Our target is the VPLPA-CTERM protein sorting domain protein from Ruegeria atlantica.

Target sequence: MRLVAQMGMLGVAALIAWSNCATASTVRPCNVAAVQTTNTPADSAAGCYGIINQNGQPSSAEILVGLNGAAADAGIVDPLFWNSLGKIEEGNLTNANFTVRNDTNTATGVGQTSGLWSISSPVAGSIYAILMKGANDWGVWIPKTPGFFGTWDLSGQILTPNGKNTAGLSNLSVYVASPSPIPLPAAGWLLIGGIGGLVALGRRKRLARRT

Starting minibinder: GRLSADSARFYNRFAREFLEEIEEEGLADNMSFDELNELWIREMREYERERRREERRERGERDDD

This is the structural model for those sequences.
Amino acid sequence: MRLVAQMGMLGVAALIAWSNCATASTVRPCNVAAVQTTNTPADSAAGCYGIINQNGQPSSAEILVGLNGAAADAGIVDPLFWNSLGKIEEGNLTNANFTVRNDTNTATGVGQTSGLWSISSPVAGSIYAILMKGANDWGVWIPKTPGFFGTWDLSGQILTPNGKNTAGLSNLSVYVASPSPIPLPAAGWLLIGGIGGLVALGRRKRLARRT
Amino acid sequence: GRLSADSARFYNRFAREFLEEIEEEGLADNMSFDELNELWIREMREYERERRREERRERGERDDD
């Protein structure tokens, strides 16, 4: 009774964490074949995250969960620092860092259900992530290295609200990462931060709260 | 990639706690994408160190390295 009763009360918090794990995060399994590199033969993504149904655009924090979730699915266990390479969407159909085209490479991929992608100036050894969104569905794919161009296909992944049809691509974003440096131990961080000024993250967090 | 069931549960718990912390502290409006990235990395490394220590204790090993 003693431990079971306490686990029952704390179990409400744990059940909330567990009960939301599978149902809140995805509405259907992501398929690594939705993003492929144009190797011979074509090679599926190393990992993916989603598919998430939500109204509007994901927040920066939700995007980070997606990026790191896809990387983890790809077997990348080291923490990553992600940088945005931008977004291609209606009203902004070109990007200096990557391309999103239709199947024949004659027009934009925006509004299409499949097409082509390429990284314009790829960095060998970097990890790339592709976030695709259509209607209210989105997911993230990690193309298998060393591929820097290939195909995307929303079939069975990004659907219209009725679930019957493939949605057209609303936007595609690309992110790039490399493994983060191993940080100093927590005690070392406090010593260095105290002497050389505050770590930018911790200082900004405290200053933001004061204002 | 294929996560073990234990690794997937760990990741999902960490991700949920990260999002809850952002909401509870009201950080979404006050942190850039880069600052959120740095927070994720710091918190992930702390969670991984704690998990390794707990596993050693469960096996009876001491963390004296």

All structures and binding effects here, however plausible, are computed predictions rather than measurements.

We begin with Leu36→Ala and Asn37→Val, in the binder's second helix. Leu36 rests against the target's Ser60, while Asn37 lies against the target's Phe81 and Trp82 and hydrogen-bonds to the Trp82 backbone. The variant is a far poorer predicted binder, so the starting design remains our template, the best design so far. No reliable bound arrangement emerges. Valine's side chain cannot hydrogen-bond and alanine offers less packing surface, so either substitution could be responsible.

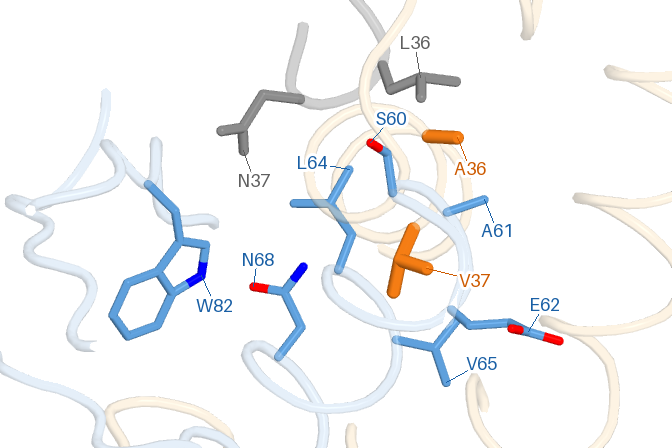
Asn37→Val and Leu36→Ala, overlaid on the template's pose near the target's Ser60, Leu64 and Trp82, with old side chains gray, new ones orange and target residues blue. Dashes in these pictures mark polar contacts in a single prediction; some don't hold up in repeat predictions, and the text doesn't count them.

Round two makes Gly1→Lys at the tip of the binder, where glycine only grazes the target's Ala46, Asp73, Ala74 and Gly75. Predicted binding is essentially unchanged, and we keep the template. The lysine finds no lasting partner. The binder moves and its Arg45 loses a hydrogen bond to the target's Pro181 backbone, apparently at little cost.

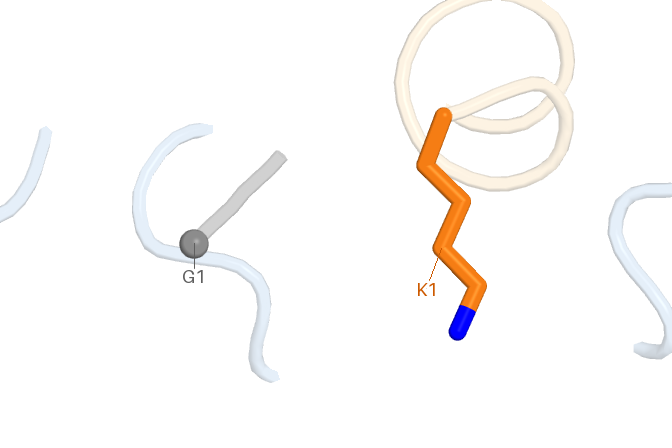
Gly1→Lys, with the old binder overlaid on the new pose and no target residue near enough to draw.

Next comes Leu36→Tyr alone, replacing the leucine that meets the target's Ser60. This makes a poorer predicted binder. Tyrosine reaches the target's Ala61 and Leu64 as well as Ser60, but the binder is displaced and its Arg45 again lets go of Pro181. The rigid ring may be too bulky here: touching more of the target need not mean fitting it better.

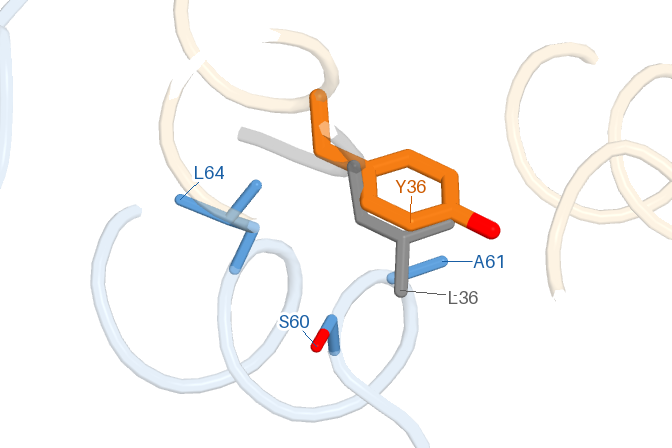
Leu36→Tyr beside the target's Ser60, Ala61 and Leu64.

Round four pairs Tyr11→Gln with Ile41→Arg. Tyr11, in the binder's first helix, lies against the target's Asn68 and Gly69 and hydrogen-bonds to the backbone of Val65 and Gly69. Ile41, in the second helix, sits on the target's loop of Pro79, Leu80 and Phe81. Together they give a poorer predicted binder. In the repositioned complex, glutamine touches only the target's Ala72, while arginine keeps the loop contacts and adds Pro181. Losing the tyrosine's hydrogen bonds could hurt, as could placing a charge on a nonpolar patch.

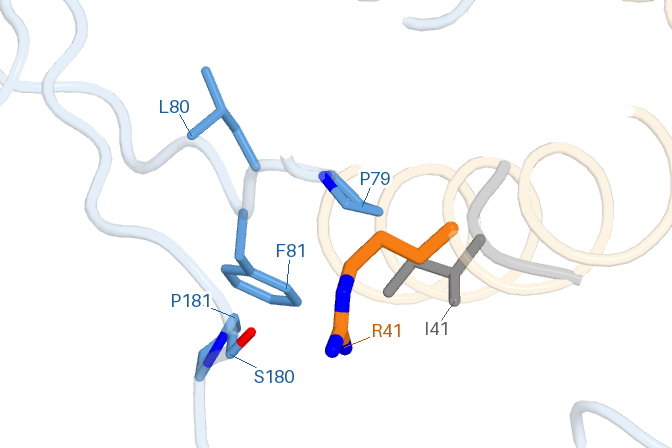
Ile41→Arg by the target's Pro79, Leu80, Phe81 and Pro181, with the old binder overlaid on the new pose.

Now we try Asn37→Leu with Ile41→Leu. Both original residues face that same target loop, Asn37 at Phe81 and Trp82, and Ile41 from Pro79 to Phe81. The result is a much poorer predicted binder, for which no dependable placement is found. Both variants lacking Asn37 have fared this way, suggesting that its polar amide matters. Each carries a second substitution, though, and here leucine's different branching at position 41 may contribute.

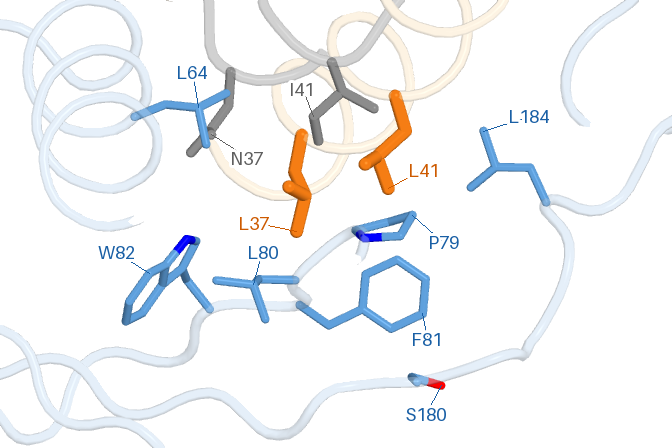
Asn37→Leu and Ile41→Leu near the target's Pro79, Leu80, Phe81 and Trp82.

Round six brings Arg2→Lys and Leu19→Asn. Arg2 only brushes the target's Asp73, whereas Leu19, in the first helix, nestles against the target's Ala61, Glu62 and Val65. We get a far poorer predicted binder. Lysine forms a salt bridge with Asp73, but asparagine hardly reaches the leucine's former partners. As the binder resettles, its Phe33 picks up the target's Leu67 and its Ala15 leaves Val65. I suspect the loss of nonpolar packing at position 19, although the pair cannot prove it.

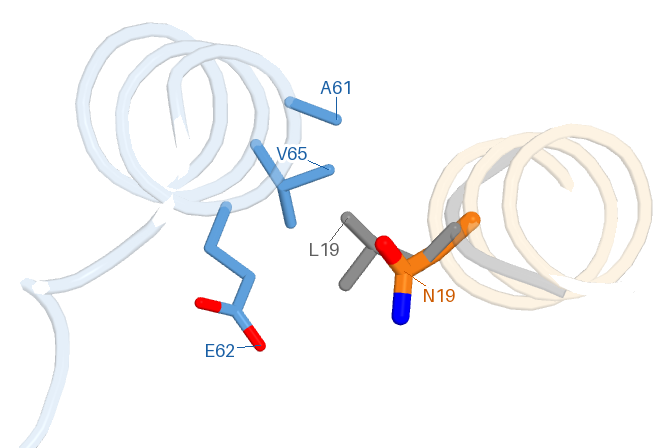
Leu19→Asn by the target's Ala61, Glu62 and Val65, with the old binder overlaid on the new pose.

In round seven the substitution is Arg45→Leu. This second-helix arginine hydrogen-bonds to the backbone of the target's Ser180 and Pro181 and leans on Ile182. The variant is neither a better nor a poorer predicted binder, and the template stays. The binder adjusts, bringing leucine onto the target's Pro79 and its own Asn37 onto the target's Leu64. Either the arginine's hydrogen bonds contribute little, or the new packing makes up for them.

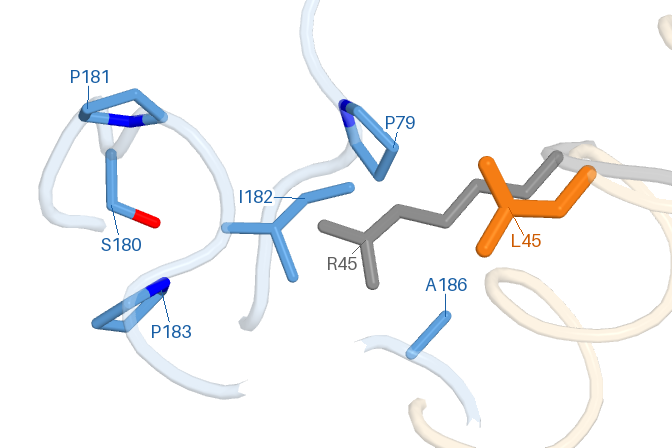
Arg45→Leu near the target's Pro79, Ser180, Pro181 and Ile182.

Round eight tests Ile41→Lys alone, at the isoleucine covering the target's Pro79, Leu80 and Phe81. Out comes a poorer predicted binder. Lysine merely skims that loop, and in the altered arrangement the binder's Asn37 no longer packs against the target's Trp82. Elsewhere, the binder's Arg2 gains a salt bridge to the target's Asp73, evidently without making up the loss. The loop probably prefers isoleucine's compact, nonpolar shape to a flexible, charged chain.

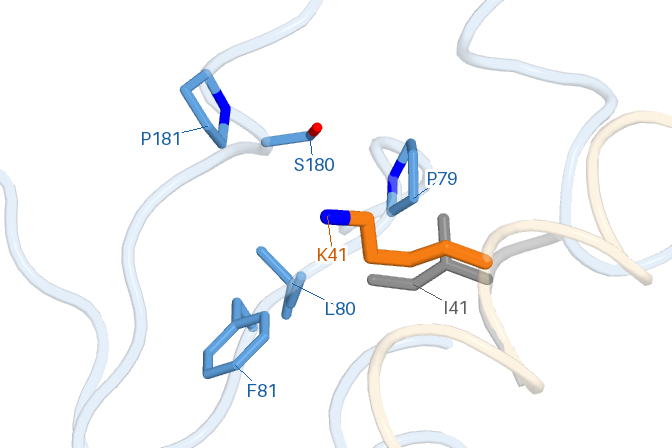
Ile41→Lys by the target's Pro79, Leu80 and Phe81, with the old binder overlaid on the new pose.

Round nine combines Arg13→Lys, in the first helix, with Met44→Phe, in the second. Arg13 has only glancing contact with the target's Trp18, and Met44 with the target's Pro79. This is a better predicted binder, and it becomes the template. The binder settles differently, with lysine holding no consistent contact and phenylalanine resting on Pro79. Aromatic rings often pack well against proline, which offers a likely explanation, but neither substitution is tested alone.

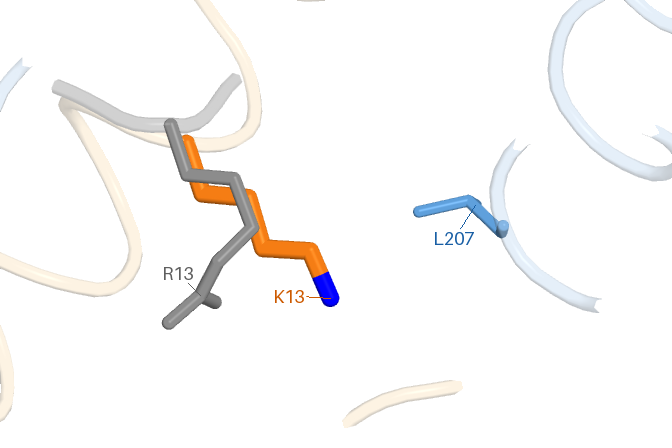
Arg13→Lys near the target's Leu207, with the old binder overlaid on the new pose.

On that template we make Leu3→Met and Ile22→Val. Leu3, in the binder's opening loop, lies against the target's Ala72 and Asp73, while Ile22, in the first helix, has no regular partner. Again we have a better predicted binder, and both substitutions carry forward. Methionine keeps the leucine's contacts and adds a hydrogen bond from its backbone to Asp73. Valine meets the target's Ala61, as does the binder's Phe18, while the binder's Leu36 eases off the target's Ser60. The pair may seat the first helix more snugly, though we cannot divide the credit.

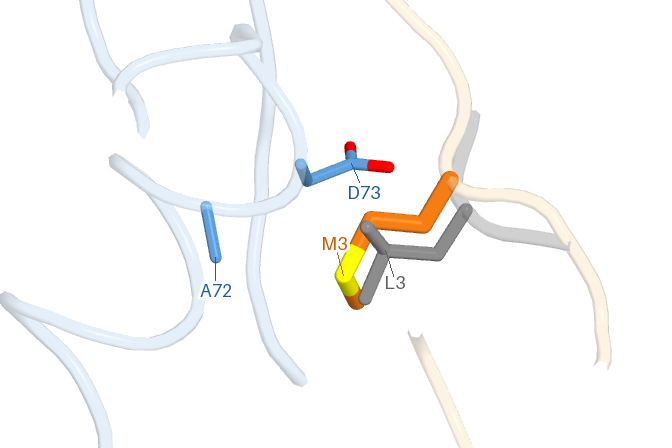
Leu3→Met beside the target's Ala72 and Asp73.

Round eleven makes Asp6→Arg, at a first-helix position with no persistent target contact. The variant is a better predicted binder and takes over as the template. Arginine has no lasting contact either, so local interactions do not explain the gain. Elsewhere, the binder's Arg2 packs against the target's Asp73, its Arg16 reaches Thr23, and its Asn37 hydrogen-bonds to the Leu80 backbone. The charge reversal may act indirectly, through electrostatics or the binder's own shape.

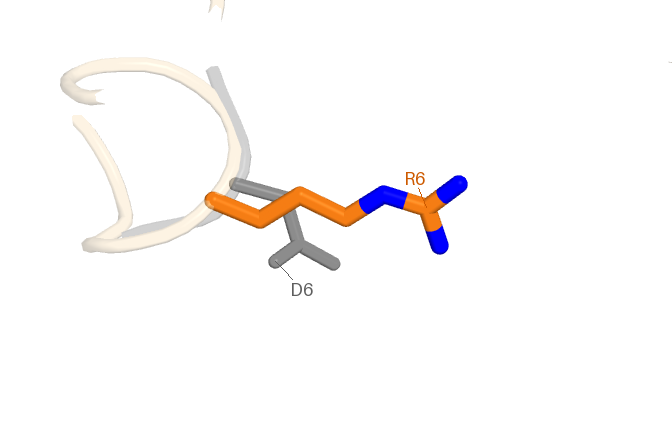
Asp6→Arg, with no target residue near enough to draw.

Then we have Gly1→Asn with Leu19→Tyr. Gly1 now grazes the target's Cys30, Cys48 and Asp73, and Leu19 fits against the target's Thr23, Ala61, Glu62 and Val65. The combination yields a much poorer predicted binder. Asparagine makes a backbone hydrogen bond with the target's Gly75. Tyrosine hydrogen-bonds to Glu62 but gives up the leucine's other partners, and the binder shifts, pulling its Met3 off the target's Asp73. Since position 1 tolerated lysine, position 19 is the likelier cause: leucine seems to fit where both a smaller polar residue and a larger aromatic one do not.

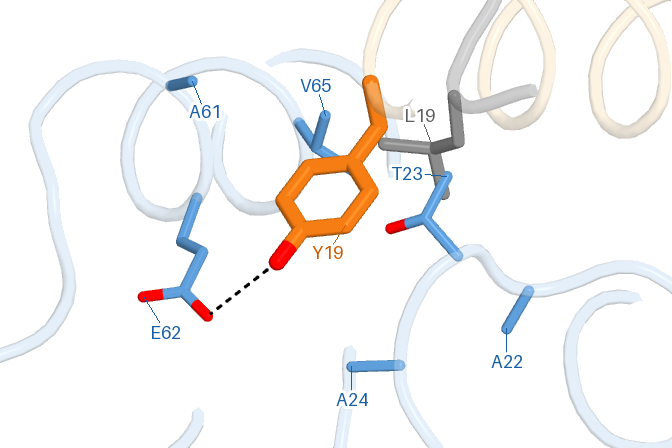
Gly1→Asn and Leu19→Tyr are the substitutions, with Leu19→Tyr shown among the target's Thr23, Ala61, Glu62 and Val65.

Round thirteen enlarges a first-helix residue with Ala15→Leu, where alanine sits against the target's Val65. This one substitution makes a far poorer predicted binder. Leucine touches the target's Gly69 as well as Val65, but the binder is displaced. Its Arg2 and Met3 lose contacts with the target's Asp73, and its Glu23 comes close to the like-charged Glu62 of the target. There is probably room here for little more than a methyl group.

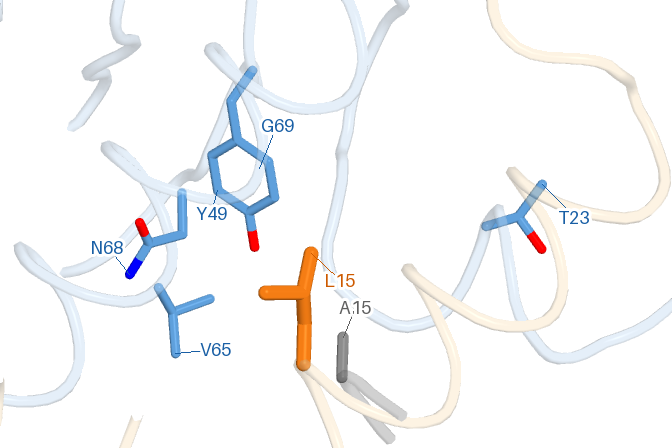
Ala15→Leu beside the target's Val65, Asn68 and Gly69.

Round fourteen returns to the second helix with Leu36→Gln. In the current template, this leucine only skims the target's Ser60, Ala61 and Leu64. Predicted binding stays about level, so we retain leucine. Glutamine hydrogen-bonds to the Ala61 backbone, and the binder's Gly1 gains a backbone hydrogen bond with the target's Gly75. The position seems to accept a flexible polar chain more readily than tyrosine's ring, although those tests use different templates.

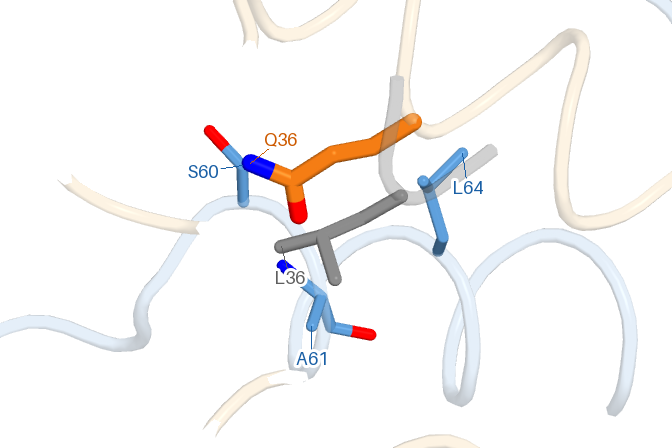
Leu36→Gln by the target's Ser60, Ala61 and Leu64.

Round fifteen joins Ala15→Asp to Glu20→Met, both in the first helix. Ala15 touches the target's Val65, and Glu20 forms a salt bridge with the target's Arg210. What results is a far poorer predicted binder. Aspartate still meets Val65, methionine finds no stable partner, and the binder moves, costing its Tyr11 the hydrogen bond to Val65 and contact with the target's Tyr49. A larger, charged residue at position 15 would fit the crowding inferred with leucine, but the missing salt bridge may also count.

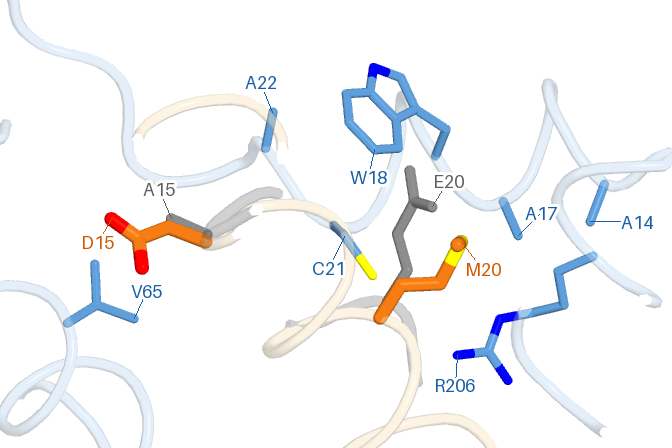
Glu20→Met and Ala15→Asp, with the target's Trp18, Ala22, Val65 and Arg206 among the residues drawn.

Round sixteen makes Glu23→Asp, shortening a first-helix side chain that has no sustained target contact. The two designs are comparable predicted binders, and the template stands. Aspartate is likewise unengaged, which may be why the change matters little, even though the binder shifts, its Arg16 leaving the target's Thr23 and its Phe33 leaving Ile63.

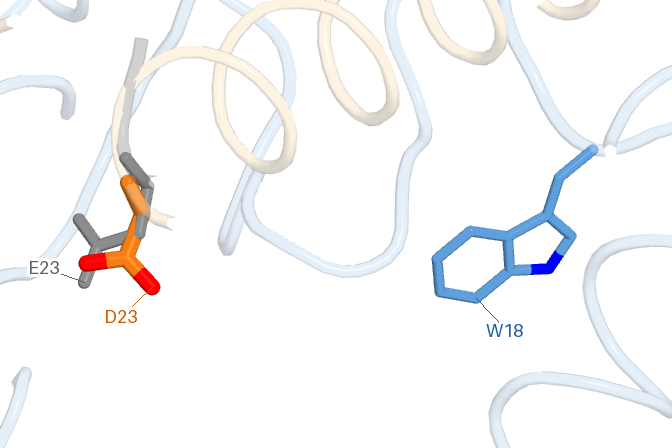
Glu23→Asp near the target's Trp18.

The best design overall is therefore the template from round eleven, carrying Leu3→Met, Asp6→Arg, Arg13→Lys, Ile22→Val and Met44→Phe. It is a far better predicted binder than the starting design, and its interface is modelled with confidence.

Final sequence: GRMSARSARFYNKFAREFLEEVEEEGLADNMSFDELNELWIREFREYERERRREERRERGERDDD

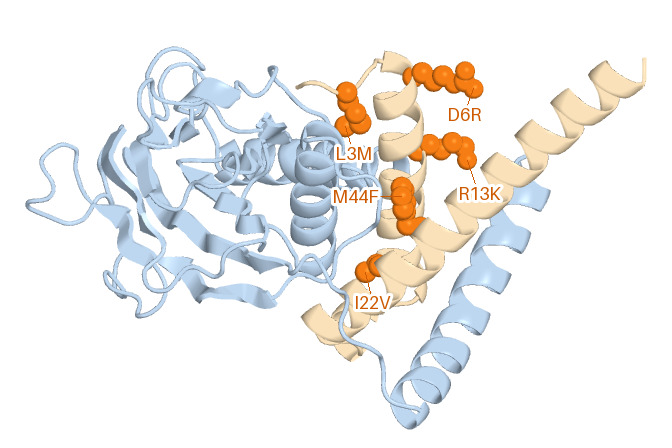
The whole final complex, with the target pale blue, the binder pale orange and the side chains that differ from the start as orange spheres.

So what does this target want? Along its helix from Ser60 to Asp73, the predictions favor a close fit from the binder: alanine at 15, a medium-sized nonpolar leucine at 19, and probably tyrosine at 11 to hydrogen-bond to the backbone. Met3 and Val22 are favored as a pair. The binder's Phe33 and Trp40 also pack against this helix, though neither is varied.

At the target's loop from Pro79 to Trp82, the predictions favor a binder with a hydrogen-bonding asparagine at 37, a nonpolar isoleucine at 41 and probably an aromatic ring at 44. In the final model, the binder's Glu20, Glu21, Glu24 and Glu43 also pair with arginines in the target's C-terminal helix, although none is tested alone. Arginine at binder position 6 is favored without any steady contact, while positions 1, 23 and 45 show some tolerance.

The predictions argue against bulk or charge at binder position 15, asparagine or tyrosine at 19, tyrosine at 36, positive charge at 41 and, less certainly, nonpolar replacements at 37. Above all, they discourage gaining a single new contact at the price of disturbing the fit around it.